# Pairing a minibinder with the strand edge of a CHP1784-containing protein

An exposed β-strand poses two chemical problems at once. Its backbone needs hydrogen-bond partners in the right register, while the side chains brought in by a partner strand must fit whatever lies on either face of the sheet. Here the target is a CHP1784-containing protein from Cyanophyceae, possibly a single domain of it, whose strand is flanked by hydrophobic helices and a few charges.

Target sequence: MKTDTIFYRLFQSFPSIFFELIQFPATEANSYCFDSVEIKQLSFRIDGVFLPKNNNLNTPIYFCKVQFQKDDNFYGRFFAEIFLYLSKTNLTNDWRGVIIYPNRQVEGRQEGREEGRLDKALETVPRLLALGLTVEQVAEALELDIEQVRNIQKKEGF

Starting 69-residue minibinder: LSSLFDEIIVIEFKRLSDGGPPELSVQVRRSDGTVSRASARLDDDGNVVVEDADADLADIVAAISAPYQ

Structure prediction before any mutation:
């Protein structure tokens, strides 16, 4: 369950990155609140929802899901989650579903050791910096000390 | 950006103002910058009608069409 935590933190902390990834104006993030929603009675989960601020019914709702591998049954489950959410909230906005497939290098594995977790996070820093994130954004998303990220930035020539 | 992502899929469900059936569109952007597109709508009987689809999206269009039948 925790394999998508980095992306959830990134979108929660820096919503404009989500909109840039889908090639919409980054300023659209100013109209949305990010959330992650669980529907307990159906035992399924919506990883991320961007809701418009101030009840703007002309702005679409974004449902986002990070997937690490293709799944033929995914789309049926994804739409069920969306329609159940809309049914329970009575929202009538248009909506967009966004599915993101990271490459395998972003999907880390944590087993057995705190050093493994730290090594994975530090390995991810250059990749996020190359994506265009600031040192502060990377430190927040990876839960690293900002000086650790800054030192890597200098070492890698960013 | 593309160095971290293999593929980003955006599915848009848009309700038409007043009386029209909803429209469904798909955009797939890949790490090499290529973009594939598809669109569909519901007809008056509630069937999904694919209006346009790039050939490489056939599996996605089929999966998306199933929930509306």

The binder's first strand pairs with target residues Trp95 to Tyr101, and its helix lies against target Tyr75 and Phe79. All structures and outcomes are computed, not measured, with each effect coming from a comparison of predicted interfaces. Each variant is made from, and compared with, the running best, initially the starting design. Replacements are always in the binder.

## Variant 1: p.Val10Leu and p.Phe13Tyr

With p.Val10Leu and p.Phe13Tyr, the design ranks about level with the start. Binder Val10 touches target Ile22 and Val98, whereas leucine rests against target Arg96. Binder Tyr13 keeps phenylalanine's packing and backbone hydrogen bonding with target Trp95, as expected when an aromatic ring is preserved. Neither replacement is kept.

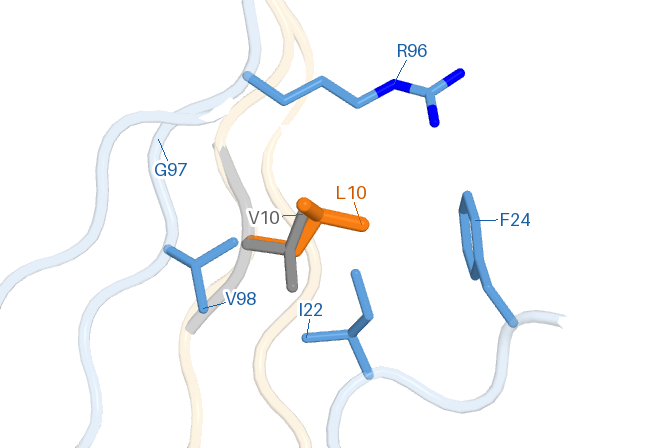
Close-up of p.Val10Leu near target Ile22, Arg96 and Val98, with the old side chain gray, the new one orange and target residues blue. The close-ups each come from a single predicted structure, whose polar contacts are dashed; some don't hold up in repeat predictions, and the text doesn't count them.

## Variant 2: p.Asp6Phe and p.Glu7Phe

The pair p.Asp6Phe and p.Glu7Phe scores far below the running best. Both original residues make backbone hydrogen bonds with target Tyr101, and binder Glu7 also forms a salt bridge with target Lys70. The variant cannot be placed reliably on the target, so its contacts are unknown. Trading two acids for bulky rings plausibly disrupts this polar end of the pairing, though the blame cannot be divided. Both are discarded.

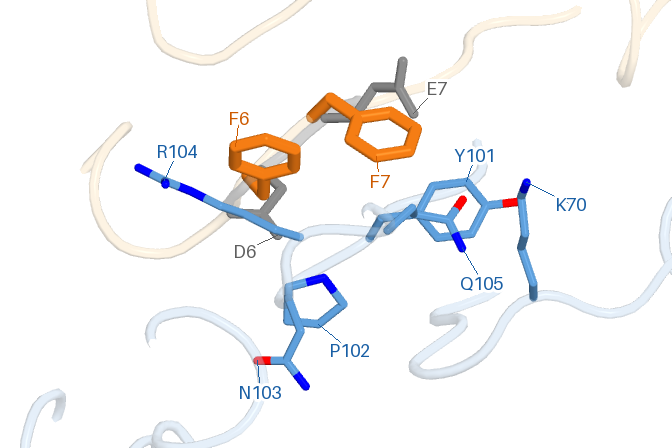
The replacements p.Asp6Phe and p.Glu7Phe with target Lys70, Tyr101 and Asn103.

## Variant 3: p.Ile64Phe

Predicted affinity is essentially unchanged by p.Ile64Phe. This binder helix position touches target Phe79 with either side chain, so the larger ring finds no new partner in this setting. The starting design remains the running best.

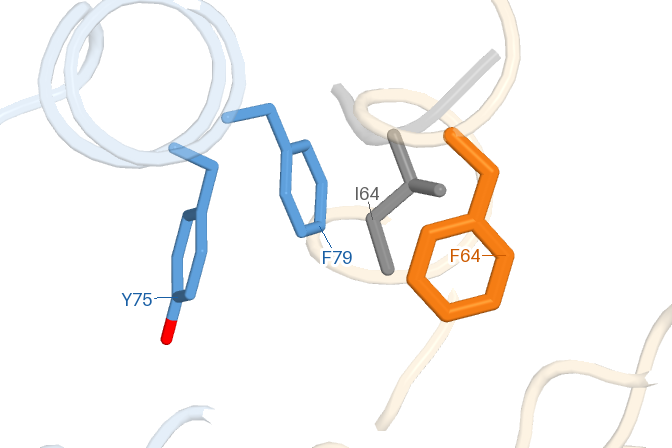
The replacement p.Ile64Phe beside target Tyr75 and Phe79.

## Variant 4: p.Pro67Ala

The replacement p.Pro67Ala ranks better. Binder Pro67 contacts target Phe79, while alanine reaches both Phe79 and Tyr75, and binder Ile64 now meets Tyr75 too. Proline lacks the amide hydrogen that a helix uses for hydrogen bonding, so alanine may let the helix settle more comfortably against the target's rings. This becomes the running best.

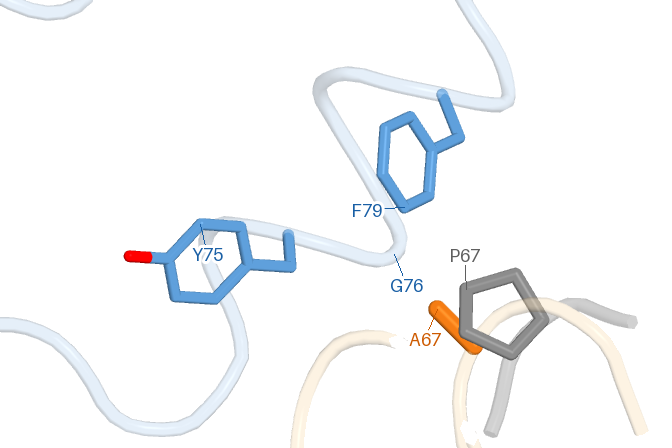
The replacement p.Pro67Ala next to target Tyr75, Gly76 and Phe79.

## Variant 5: p.Phe13Tyr and p.Leu16Lys

Together, p.Phe13Tyr and p.Leu16Lys give a higher predicted affinity. Binder position 13 again keeps its hold on target Trp95, and loop position 16 has no lasting target contact before or after. Binder Arg15, between them, gains packing against target Thr92. Lysine may suit a loop better than leucine, but the contacts explain little and neither replacement is tested alone. Both are carried forward.

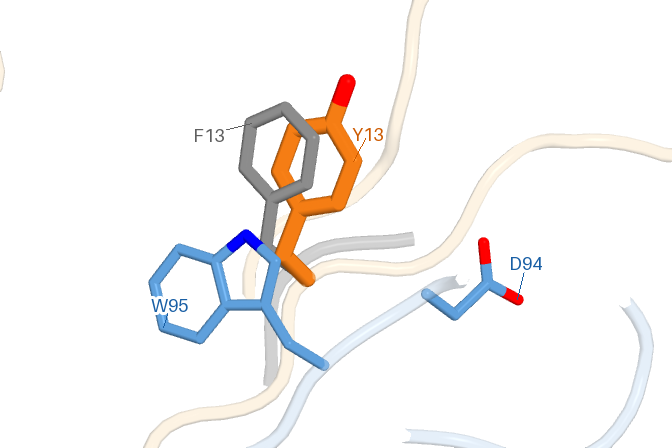
The replacement p.Phe13Tyr alongside target Asp94 and Trp95.

## Variant 6: p.Val10Leu

On its own, p.Val10Leu is inferior by the score. The binder side chain again leaves target Val98 for Arg96, and binder Arg15 loses its packing on target Thr92. Valine's β-branched shape favors strands, and leucine may fit less well among these particular neighbors. Valine stays in the running best.

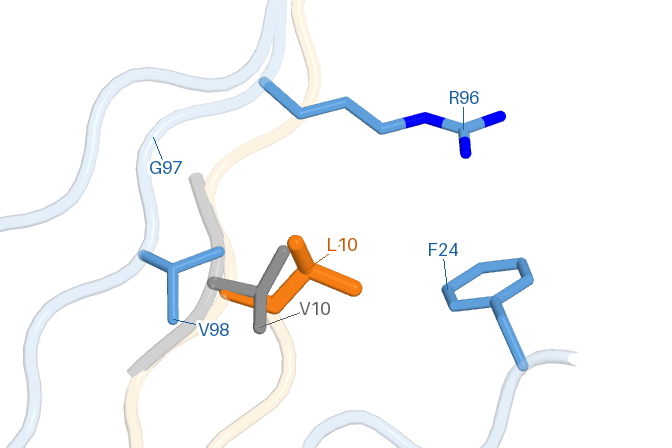
The replacement p.Val10Leu near target Arg96 and Val98, with the old binder overlaid on the new pose.

## Variant 7: p.Ile60Ala and p.Ala67Leu

Combining p.Ile60Ala with p.Ala67Leu leaves the ranking about where it was. In the binder helix, Ala60 packs against target Tyr75, which isoleucine only grazes, and Leu67 keeps target Phe79 while exchanging Tyr75 for Phe83. Binder Ile64, however, loses both Tyr75 and Phe79. The helix seems to redistribute its packing without net benefit, and neither replacement is adopted.

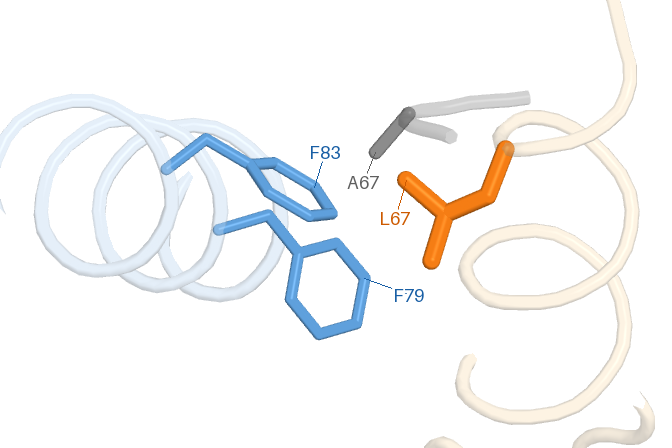
The replacement p.Ala67Leu with target Phe79 and Phe83, the old binder superposed on the new pose.

## Variant 8: p.Arg15Phe

Predicted affinity falls with p.Arg15Phe. Binder Arg15, just past the strand, donates hydrogen bonds to the backbone of target Thr92 and Asn93. Phenylalanine packs against target Asn93 and Asp94 and keeps the main-chain bond to Asp94, but its ring has no hydrogen-bond donor. Losing those polar links probably explains the drop, and arginine is retained.

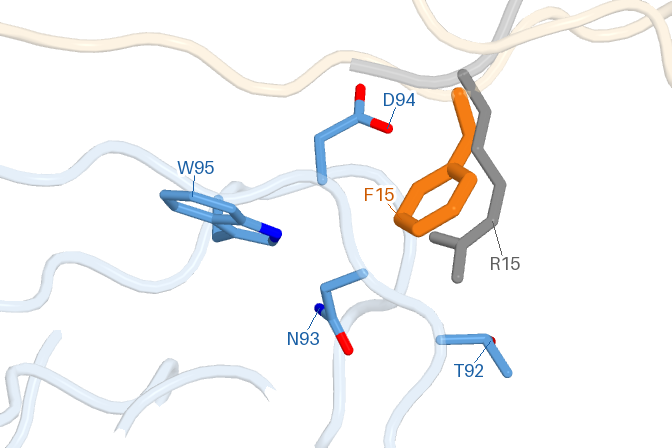
The replacement p.Arg15Phe by target Thr92, Asn93 and Asp94, with the old binder laid over the new pose.

## Variant 9: p.Ile11His, p.Ala67Trp and p.Tyr68Phe

The combination of p.Ile11His, p.Ala67Trp and p.Tyr68Phe ranks worse. On the binder strand, His11 keeps isoleucine's contacts and adds a hydrogen bond to target Tyr75 and packing on Gly97 and Ile99. In the binder helix, Trp67 leaves target Tyr75 and spreads over Gly76, Phe79, Ala80 and Phe83, while Phe68 keeps target Phe83 but loses Phe79.

Added contact need not mean a better fit. Burying polar histidine may be costly, or tryptophan may crowd the helix, and this variant cannot tell which. All three are dropped.

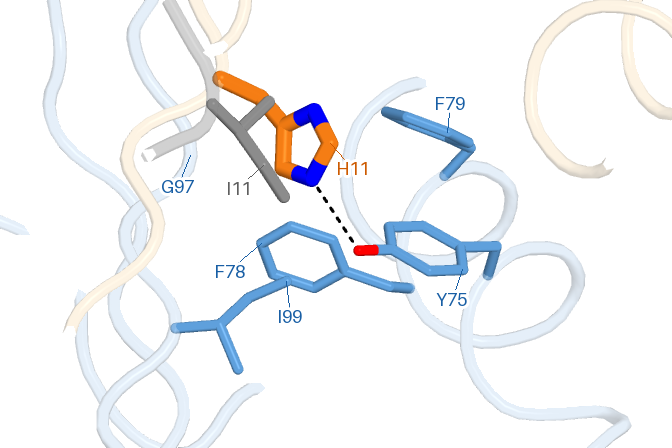
The replacement p.Ile11His among target Tyr75, Phe79, Gly97 and Ile99.

## Variant 10: p.Leu4Phe and p.Glu7Asp

With p.Leu4Phe and p.Glu7Asp, the design scores below the running best. Binder loop position 4 keeps its backbone bond to target Asn103, and the new ring adds packing on target Val106, Arg127, Leu128 and Leu131. Binder Asp7 preserves the links to target Lys70 and Tyr101. The shorter acid or the larger ring might introduce strain, but the contacts do not account for the loss. Neither is kept.

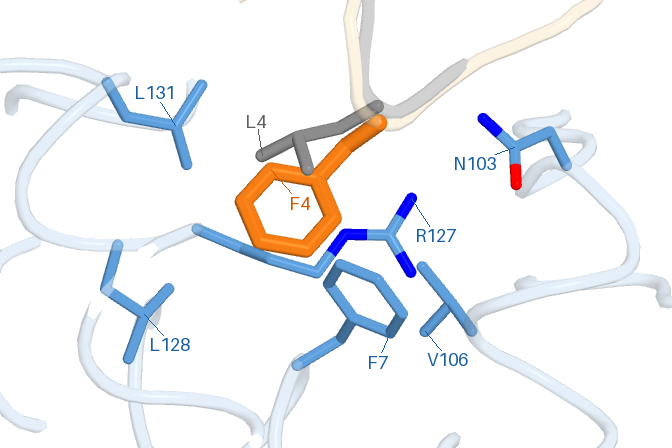
The replacement p.Leu4Phe near target Val106, Arg127, Leu128 and Leu131, with the old binder overlaid on the new pose.

## Variant 11: p.Ile8Leu, p.Val10Leu and p.Ile64Phe

A design carrying p.Ile8Leu, p.Val10Leu and p.Ile64Phe is superior by the score. Binder Ile8 touches only target Ile100, whereas leucine also reaches Leu21, Ile22 and Val98. Binder Leu10 gives up valine's packing on target Val98 and merely brushes its surroundings. Binder Phe64 leaves target Tyr75, keeps Phe79, and gains Phe83 and Trp95.

Hydrophobic packing thus spreads on both faces of the sheet, a plausible source of the gain. Alone, in earlier backgrounds, Leu10 ranks worse and Phe64 is neutral, so Leu8 or the combination may be responsible. All three enter the running best.

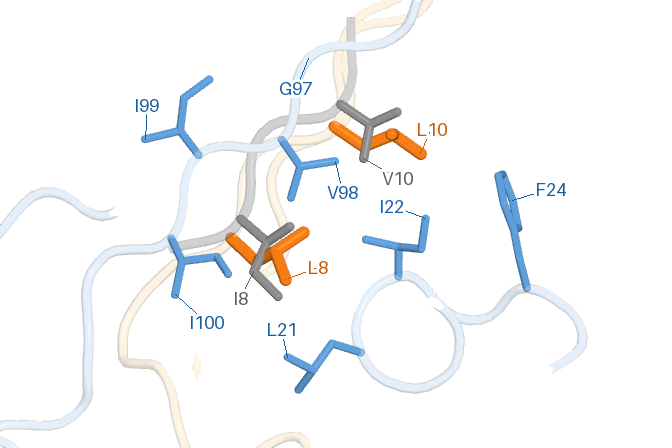
The replacements p.Ile8Leu and p.Val10Leu near target Leu21, Ile22, Val98 and Ile100, with the old binder superposed on the new pose.

## Variant 12: p.Glu12Gln and p.Phe64Ile

Predicted affinity is lower with p.Glu12Gln and p.Phe64Ile. On the binder strand, glutamine turns the salt bridge with target Arg96 into a hydrogen bond and retains the packing. Binder Ile64 regains target Tyr75 but gives up Phe83 and Trp95, and binder Ile60 and Ala63 lose helix contacts as well. Either the lost charge or the reduced aromatic packing could be at fault. The running best stands.

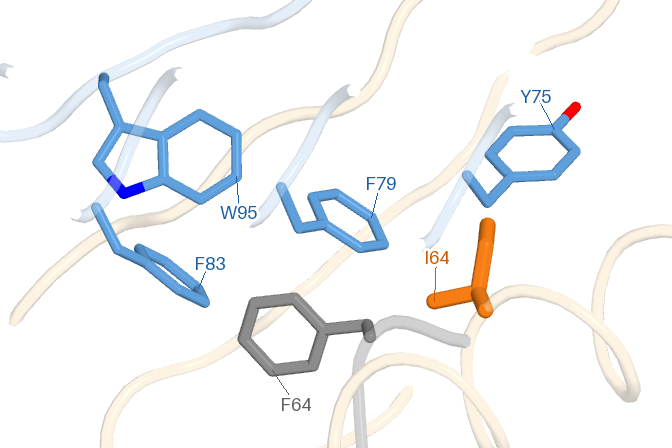
The replacement p.Phe64Ile with target Tyr75, Phe79, Phe83 and Trp95.

## Variant 13: p.Glu12Met

The design bearing p.Glu12Met scores on a par with the running best. Binder Met12 cannot form the salt bridge but still lies against target Arg96, whose long side chain offers nonpolar surface. The charge pair therefore looks dispensable, which indirectly casts suspicion on p.Phe64Ile in variant 12. The replacement is not adopted here.

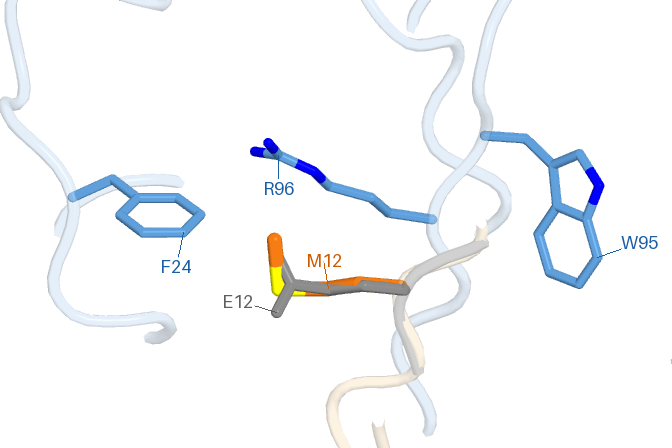
The replacement p.Glu12Met near target Phe24, Trp95 and Arg96.

## Variant 14: p.Ile11Val and p.Lys14Glu

Little changes in the ranking with p.Ile11Val and p.Lys14Glu. Binder Val11, also β-branched and hydrophobic, preserves the packing on target Phe79, Trp95 and Gly97 and the backbone bond to Gly97. Binder Glu14 still touches target Asp94, now bringing like charges together. Any repulsion appears small or offset by the other replacement. Neither is carried forward.

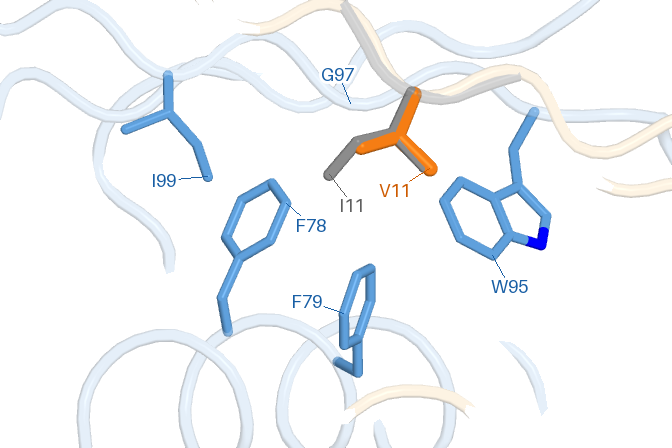
The replacement p.Ile11Val among target Phe79, Trp95, Gly97 and Ile99.

## Variant 15: p.Glu12Met and p.Ala53Met

Pairing p.Glu12Met with p.Ala53Met scores above the running best. Binder Met12 again packs on target Arg96 without a salt bridge. Position 53, on the binder's fourth strand, has no persistent target contact as either residue. Since Met12 alone is neutral in the same background, the gain points to Met53, by itself or with Met12. It may act through the binder's own fold, but the interface offers no explanation. Both are kept.

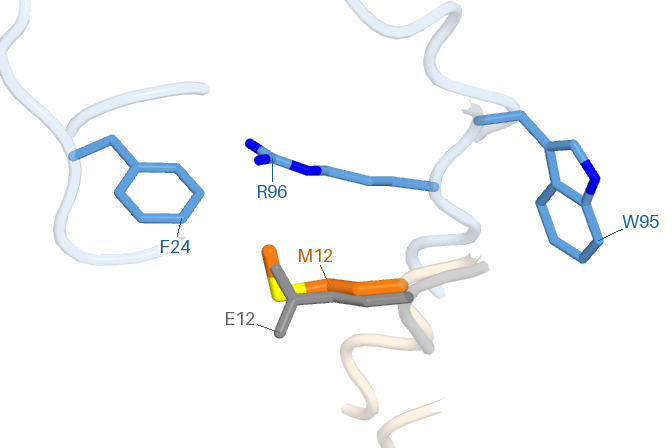
The replacement p.Glu12Met beside target Phe24, Trp95 and Arg96.

## Variant 16: p.Asp44Ala and p.Glu51Leu

The replacements p.Asp44Ala and p.Glu51Leu make no appreciable difference to predicted affinity. These binder positions, in a loop and the fourth strand, have no steady contact with the target before or after, so removing their charges plausibly matters little. The running best is unchanged.

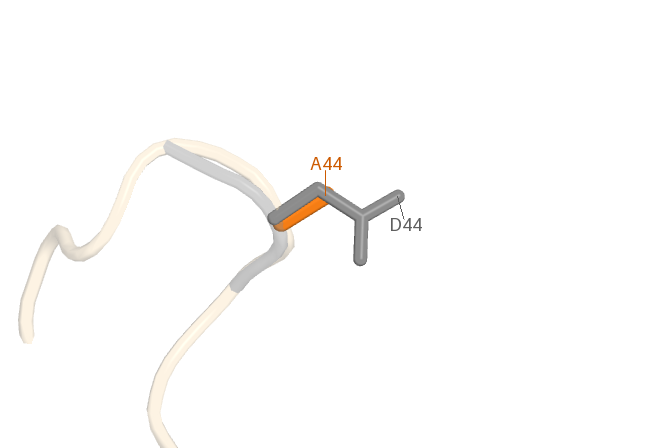
The replacement p.Asp44Ala, with no target residue near enough to be drawn.

## The final design

The overall best is variant 15, which ranks far better than the start and has a confidently predicted interface. It carries p.Ile8Leu, p.Val10Leu, p.Glu12Met, p.Phe13Tyr, p.Leu16Lys, p.Ala53Met, p.Ile64Phe and p.Pro67Ala.

Final sequence: LSSLFDELILIMYKRKSDGGPPELSVQVRRSDGTVSRASARLDDDGNVVVEDMDADLADIVAAFSAAYQ

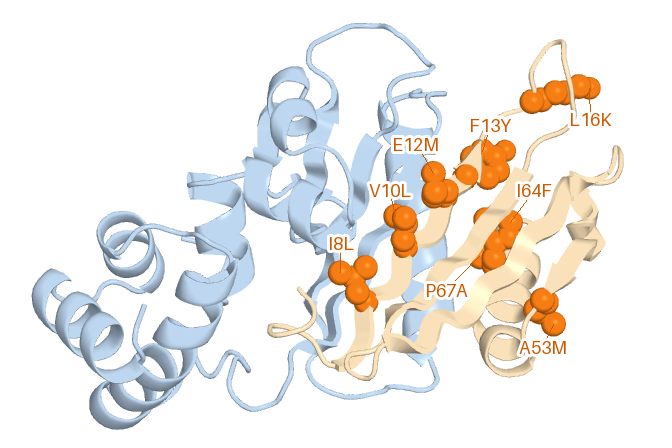
The final complex, with the target pale blue, the binder pale orange and side chains that differ from the start shown as orange spheres.

## What this target wants from a binder

The predictions favor a strand whose backbone pairs with target Trp95, Gly97, Ile99 and Tyr101, with hydrophobic side chains on both faces. Leucine at binder position 8 reaches the patch around target Leu21 and Ile100. On the other face, position 11 suits isoleucine or valine and position 13 an aromatic ring against target Trp95. Position 12 accepts glutamate or methionine against target Arg96, while Leu10 is supported only alongside Leu8 and Phe64.

The binder helix covers target Tyr75, Phe79 and Phe83. Alanine is favored over proline at binder position 67, and phenylalanine at 64 appears useful in the final setting. The ends of the strand favor polar side chains, with binder Asp6 and Glu7 at the end near target Lys70 and Arg15 beside the target's Thr92 loop.

The models argue against phenylalanine at binder position 15 or at 6 and 7 together. They also disfavor Phe4 with Asp7, and His11 with Trp67 and Phe68, even though both combinations add contacts.